Mutating a nanobody against GL22392

The target was GL22392 from the obscura group, possibly just one domain of it: MDNFQVPKVVNRHVLQAIYYFSEQNLLDYVPLSTIKLEVMFSMRNVNPVHDLEAVIESSVKNLTLIGVLKEAISASYEKEYALQLKPAISS

The starting nanobody, numbered sequentially rather than by an antibody scheme, was: QVQLVESGGGLVQAGGSLRLSCAASRSEYIIVGVGWYRQAPGKQRELVADIGVSGRTNYADSVKGRFTIARDNAKNTAYLQMNSLKPEDTAVYYCNALLVGYSAEQLWGQGTQVTVSS

Structure prediction before any mutation:
């Protein structure tokens, strides 16, 4: 059970950012800094979210805790996130 | 203070092409996401195309298949290639970009006129 709630719109933009970056660049993991920039850009015309960068950090942490994302640490010690893809034949 | 500089506008015949450019005035600022907007006299500014950090693109229905947005990271410049131009494409075109330098900043350019004659 998550004790922290992130607006659904932020979660959606975070997932879209990771999905599109992975598909466009043939990479699984996306750096947190890149996720932040992509979401800040894609939400530029949405009603402002207070402290959006912190909310994005909460989003990736919550999505990791519930098994939607997986987390890794890059060679430069930055957190990276990838979609926790399920097999095409659901297990 | 960093600014966005548009270029490439002008007068062109219907069916012609133009390429708009959007660049940062200071090299310390890296363009990471760009939207091109246009505003005709007496009308609201509308999104034409955008390209995010991932390279994902979106286009207005009215320009799909005719316009192409691209970002050249090596030149720190974004482009809007406009082909098969129509008189209804006549407008002032603005770039709006997310820039990263010391901090992340969202900025508008001053605009460049595109006029398409019939």
């Amino acid at each position: 059970m998550d004790n922290f709630q992130v607006p659904k719109v932020v979660n959606r933009h975070v997932l879209q950012a990771i999905y599109y970056f992975s598909e466009q660049n043939l990479l699984d993991y996306v750096p947190l800094s890149t996720i932040k920039l992509e979401v800040m850009f894609s939400m530029r015309n949405v009603n402002p979210v207070h402290d959006l960068e912190a909310v994005i950090e909460s989003s990736v942490k919550n999505l990791t805790l519930i098994g939607v994302l997986k987390e890794a640490i890059s060679a430069s010690y930055e957190k990276e996130y990838a979609l926790q893809l399920k097999p095409a034949i659901s297990s | 203070q960093v600014q966005l500089v548009e270029s490439g506008g002008g007068l062109v015949q219907a069916g012609g092409s133009l390429r708009l450019s959007c660049a940062a005035s200071r090299s310390e600022y890296i363009i990471v996401g760009v939207g091109w907007y246009r505003q005709a006299p007496g009308k609201q500014r509308e999104l034409v195309a955008d390209i995010g950090v991932s390279g994902r693109t979106n286009y207005a229905d009215s320009v799909k298949g005719r316009f192409t947005i691209a970002r050249d990271n090596a030149k720190n410049t974004a482009y809007l290639q406009m082909n098969s131009l129509k008189p209804e494409d006549t407008a002032v075109y603005y770039c709006n970009a997310l820039l990263v330098g010391y901090s992340a900043e969202q900025l508008w350019g001053q605009g460049t006129q595109v006029t398409v004659s019939s």

All structures and binding effects described here were computed, and none was measured.

The first trial, V32→L in CDR1, seemed to hurt predicted binding. V32 had no steady contact with the target, and with leucine the complex could not be modelled reliably, so the contacts offered no explanation. We kept the starting sequence as the working design.

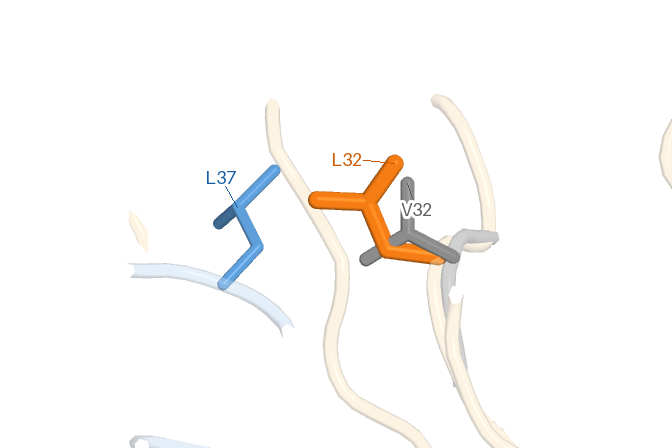
V32→L laid onto the earlier pose, with the old side chain in gray, the new one in orange and target L37 in blue. Only one of the repeated predictions is pictured each time, with dashes for its possible hydrogen bonds; the text counts only contacts that most of the models share.

With D50→E in CDR2, the prediction was that binding would improve. Aspartate had rested against target F41 and R44 and formed a salt bridge with that arginine. The longer glutamate kept the bridge but gave up the packing. Elsewhere, binder N96 gained a hydrogen bond to R44, which may explain the benefit, while binder S54 came away from target Y20. E50 was carried forward.

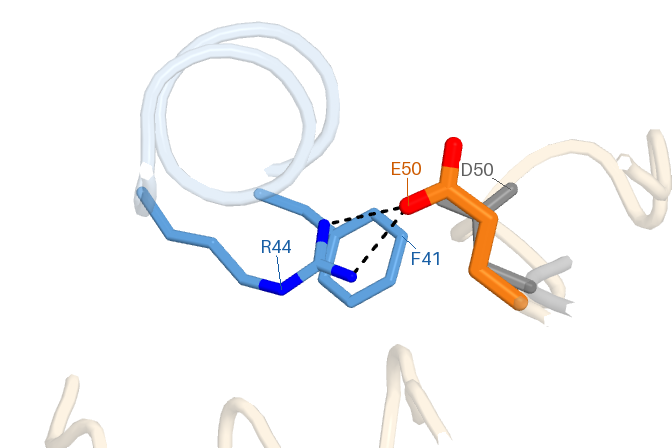
D50→E with target F41 and R44.

Swapped into the working design, G33→F in CDR1 sharply impaired predicted binding. Glycine had only grazed target F41, and the variant had no dependable pose. An aromatic neighbour for F41 sounds attractive, but there was probably no room for a ring.

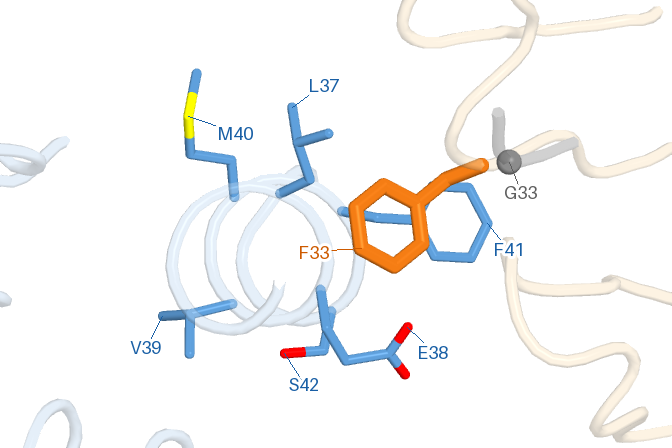
G33→F laid onto the earlier pose, among target residues L37 to S42.

N96→E in CDR3 appeared to weaken modelled binding. Asparagine had hydrogen-bonded to target R44, and with glutamate the nanobody could not be placed with confidence. An acid can pair with arginine, but binder E50 already did, and a second negative charge nearby may have been unwelcome.

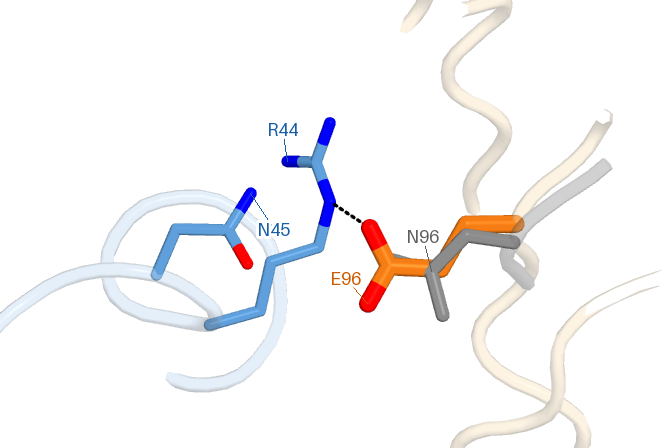
N96→E with target R44 and N45.

If G52→K and S54→F were made together in CDR2, binding would be badly compromised, according to the prediction. G52 had lightly touched target E38 and F41, while S54 lay against F21 and hydrogen-bonded to E38 through its backbone. No trustworthy pose emerged. Crowding was plausible, but the trial could not tell us which mutation was responsible.

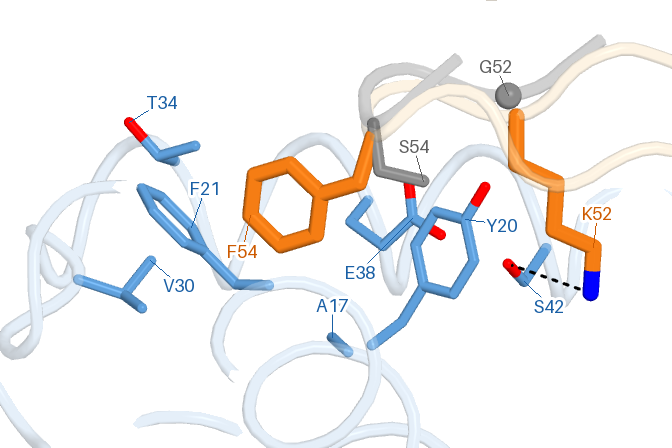
G52→K and S54→F, with target residues including Y20, F21, E38 and S42.

Next came E50→D with Q106→D in CDR3, a pair that greatly reduced predicted binding. E50 had bridged to target R44 and Q106 had packed against it, whereas the variant's placement was uncertain. Since the starting design had accommodated D50, suspicion fell on the acid at 106, although it was never tested alone.

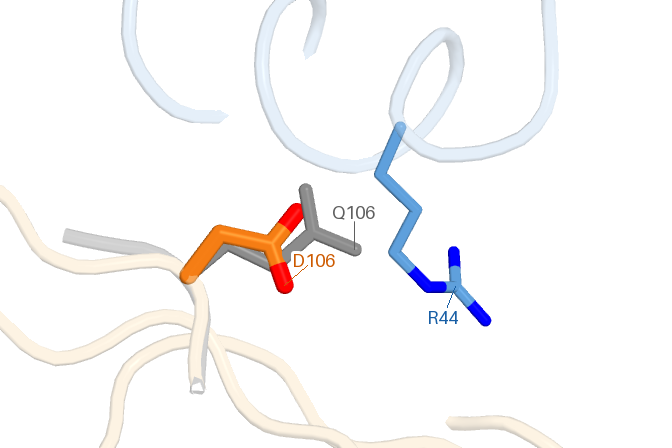
Q106→D laid onto the earlier pose beside target R44.

G33→I, combined with A104→L in CDR3, seemed to do heavy damage to predicted binding. G33 had brushed target F41 and A104 had sat against M40, and the bulkier pair yielded no convincing complex. This fitted a shortage of space at 33, though leucine could have contributed too.

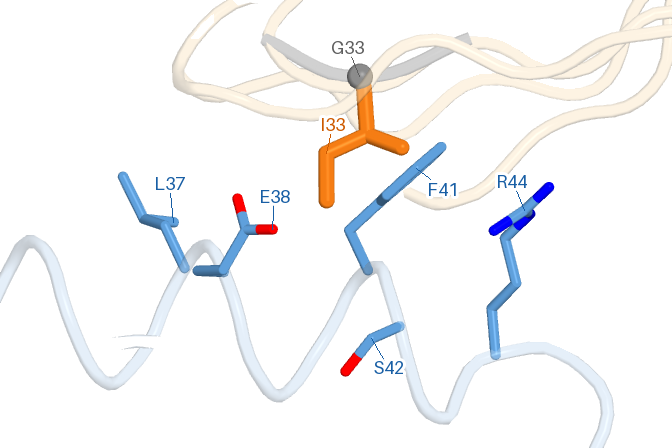
G33→I laid onto the earlier pose, near target residues including L37, F41 and R44.

With Q106→F, binding was expected to improve. Glutamine had packed against target R44, and phenylalanine kept that contact while also reaching F41. An aromatic ring suits both the flat end of an arginine and another ring, which probably outweighed the loss of the hydrogen bond from binder N96 to R44. F106 joined the working design.

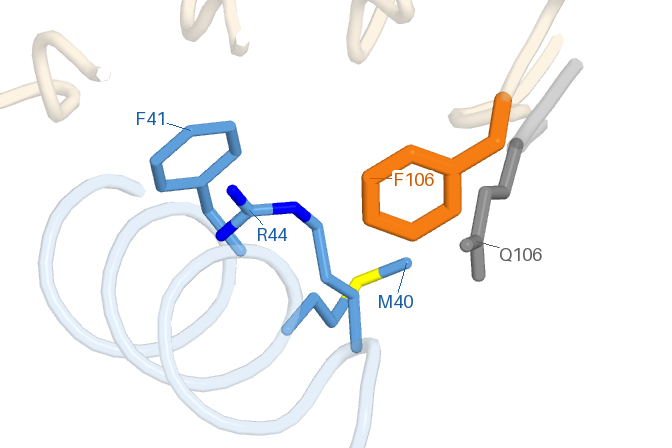
Q106→F with target M40, F41 and R44.

Introduced together in CDR2, G52→W and V53→P boosted predicted binding. Where glycine had made only glancing contact, tryptophan lay across target E38, F41 and S42. Valine had packed on target L37 and E38, with a backbone hydrogen bond to E38. Proline, which has no backbone NH to donate, lost that bond and packed on L37 and F41. Binder R56 also gained a salt bridge to E38. Broader coverage of the target helix was a likely reason for the gain, and both mutations were kept.

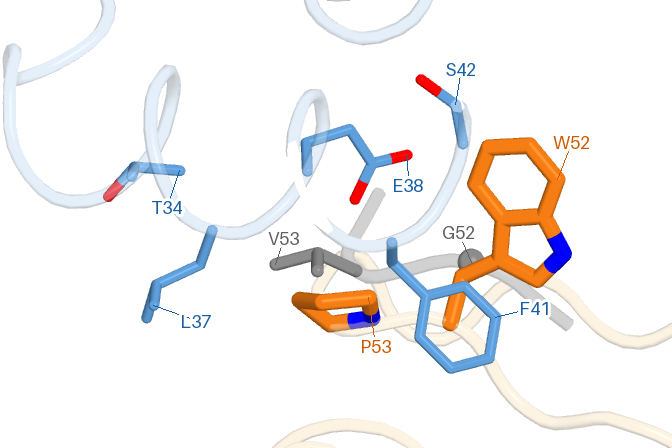
G52→W and V53→P with target T34, L37, E38, F41 and S42.

W52→H seemed to make little difference to predicted binding. Histidine covered target E38, F41 and S42, as tryptophan had, and added hydrogen bonds to E38 and S42. Those bonds may have made up for its smaller ring. With no clear advantage, the working design retained W52.

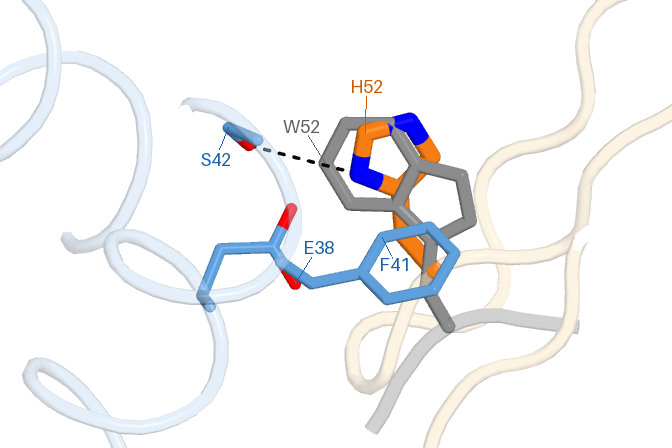
W52→H with target E38, F41 and S42.

If V32→I were paired with L98→F in CDR3, modelled binding would suffer. Isoleucine turned valine's faint touch on target L37 into proper packing, and phenylalanine met L37, M40 and F41, just as leucine had. However, binder V100 lost contact with L37, and binder A104 with M40. The extra bulk may have held CDR3 away from the helix, though neither mutation could be singled out.

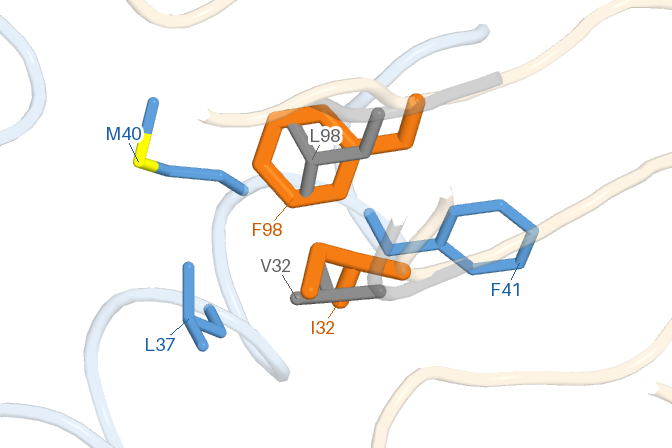
V32→I and L98→F with target L37, M40 and F41.

Placed in the working design, E50→D plus G101→Y in CDR3 strengthened predicted binding. By now E50 both packed on target F41 and bridged to R44, and aspartate did the same. Neither glycine nor tyrosine at 101 touched the target consistently, so the contacts did not explain the gain. Both mutations went forward. Notice that glutamate had been preferred earlier, so we cannot call either acid the better choice in general.

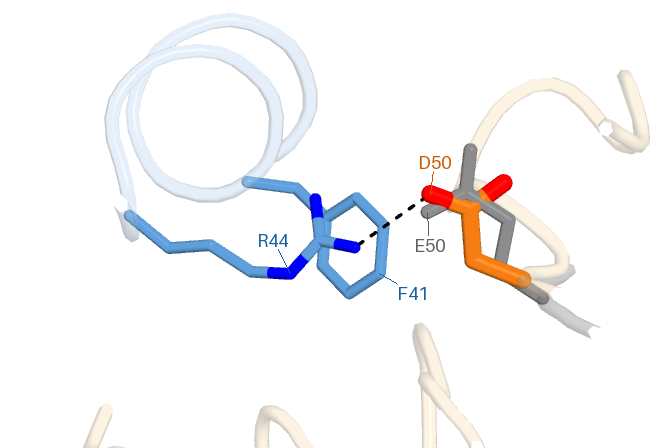
E50→D with target F41 and R44.

G33→K together with L98→I appeared to hurt predicted binding severely. G33 had skimmed target F41, and L98 had nestled against L37, M40 and F41. The variant gave no reliable pose. Every replacement of G33 had now met this fate, suggesting a tight spot, although isoleucine's different branching at 98 might also have mattered.

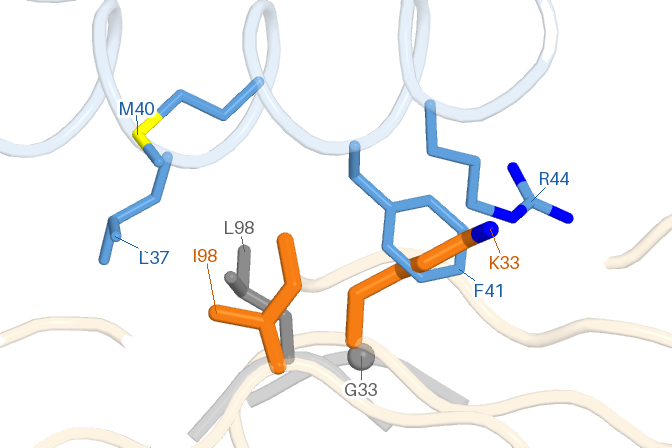
G33→K and L98→I laid onto the earlier pose, with target L37, M40, F41 and R44.

With D50→S, binding was expected to be much weaker. Serine still packed against target F41, but it could not form aspartate's salt bridge to R44. Both acids had made that bridge, so the negative charge was very likely what this position needed.

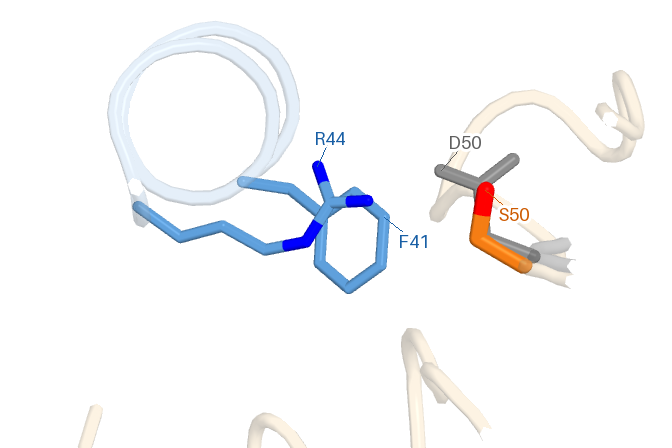
D50→S with target F41 and R44.

Swapped in as a pair, S54→K and R56→W in CDR2 strongly impaired predicted binding. S54 had packed on target Y20 and F21 and hydrogen-bonded to E38 through both backbone and side chain. R56 had leaned on Y20 and formed a salt bridge with E38. The variant could not be positioned reliably, and either mutation might have disturbed this polar network.

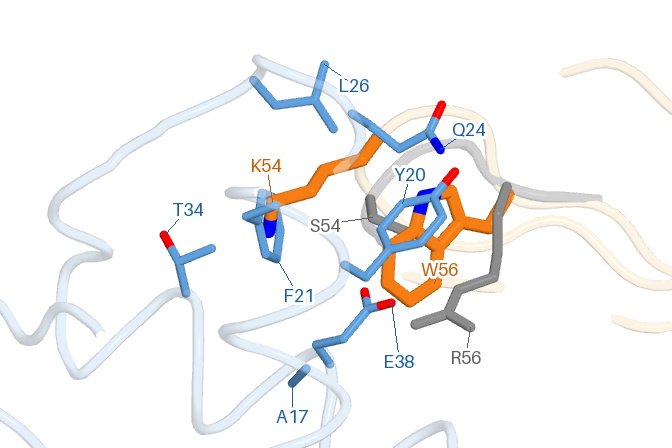
S54→K and R56→W laid onto the earlier pose, with target residues including Y20, F21 and E38.

S54→K alone also seemed very harmful to predicted binding. Serine's contacts with target Y20, F21 and E38 again gave way to an uncertain pose, so lysine was enough to cause the drop even with binder R56 intact. Its charge might have suited E38, but its length probably did not, which would also fit the earlier result involving phenylalanine here.

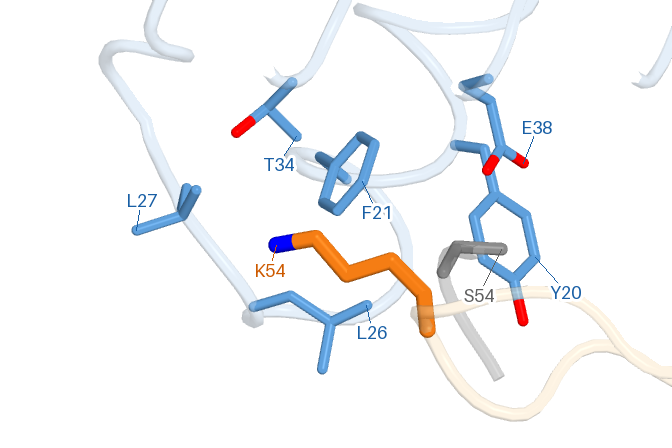
S54→K laid onto the earlier pose, with target residues including Y20, F21 and E38.

If W52→G were made, returning that position to its starting residue, predicted binding would be compromised. Tryptophan's packing across target E38, F41 and S42 shrank to a light touch on E38 and F41, and binder V32 lost its packing on L37. Because P53 stayed in place, this showed that the ring itself contributed in the model. W52 remained.

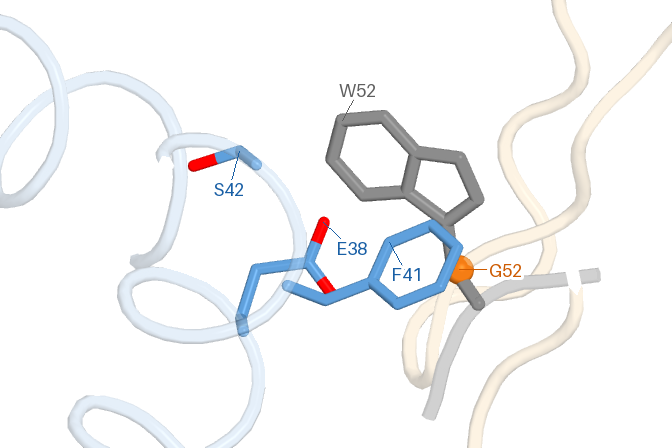
W52→G with target E38, F41 and S42.

The best design overall therefore carried G52→W, V53→P, G101→Y and Q106→F, with position 50 back at aspartate. It had a confidently modelled interface and was predicted to bind far better than the start.

Its sequence was: QVQLVESGGGLVQAGGSLRLSCAASRSEYIIVGVGWYRQAPGKQRELVADIWPSGRTNYADSVKGRFTIARDNAKNTAYLQMNSLKPEDTAVYYCNALLVYYSAEFLWGQGTQVTVSS

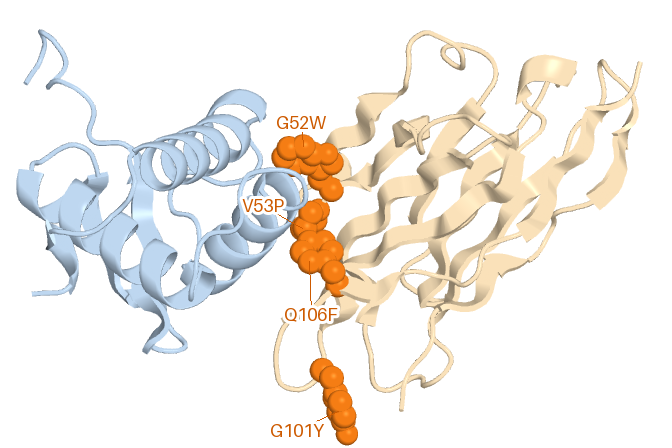
The final complex, with the target in pale blue, the binder in pale orange and side chains that differ from the start as orange spheres.

So what did this target want from a binder? The predictions favored hydrophobic cover for its helical patch of L37, M40 and F41, supplied by binder V32, P53, L98, V100, A104 and F106. They favored a ring at binder 52, tryptophan or histidine, lying across target E38, F41 and S42. Around target R44 they favored an acid at binder 50 and an aromatic ring at 106, while the nanobody's framework Y37 hydrogen-bonded to R44 and N45. At target E38 and Y20, they favored keeping the binder's small, hydrogen-bonding S54, with R56 alongside providing a salt bridge to E38.

The predictions argued against removing the charge at binder 50, replacing G33, putting a large side chain at 54 or adding an acid at 96. Variants with an acid at 106 or extra bulk at 32, 98 or 104 also fared worse, though most of that evidence came from paired mutations.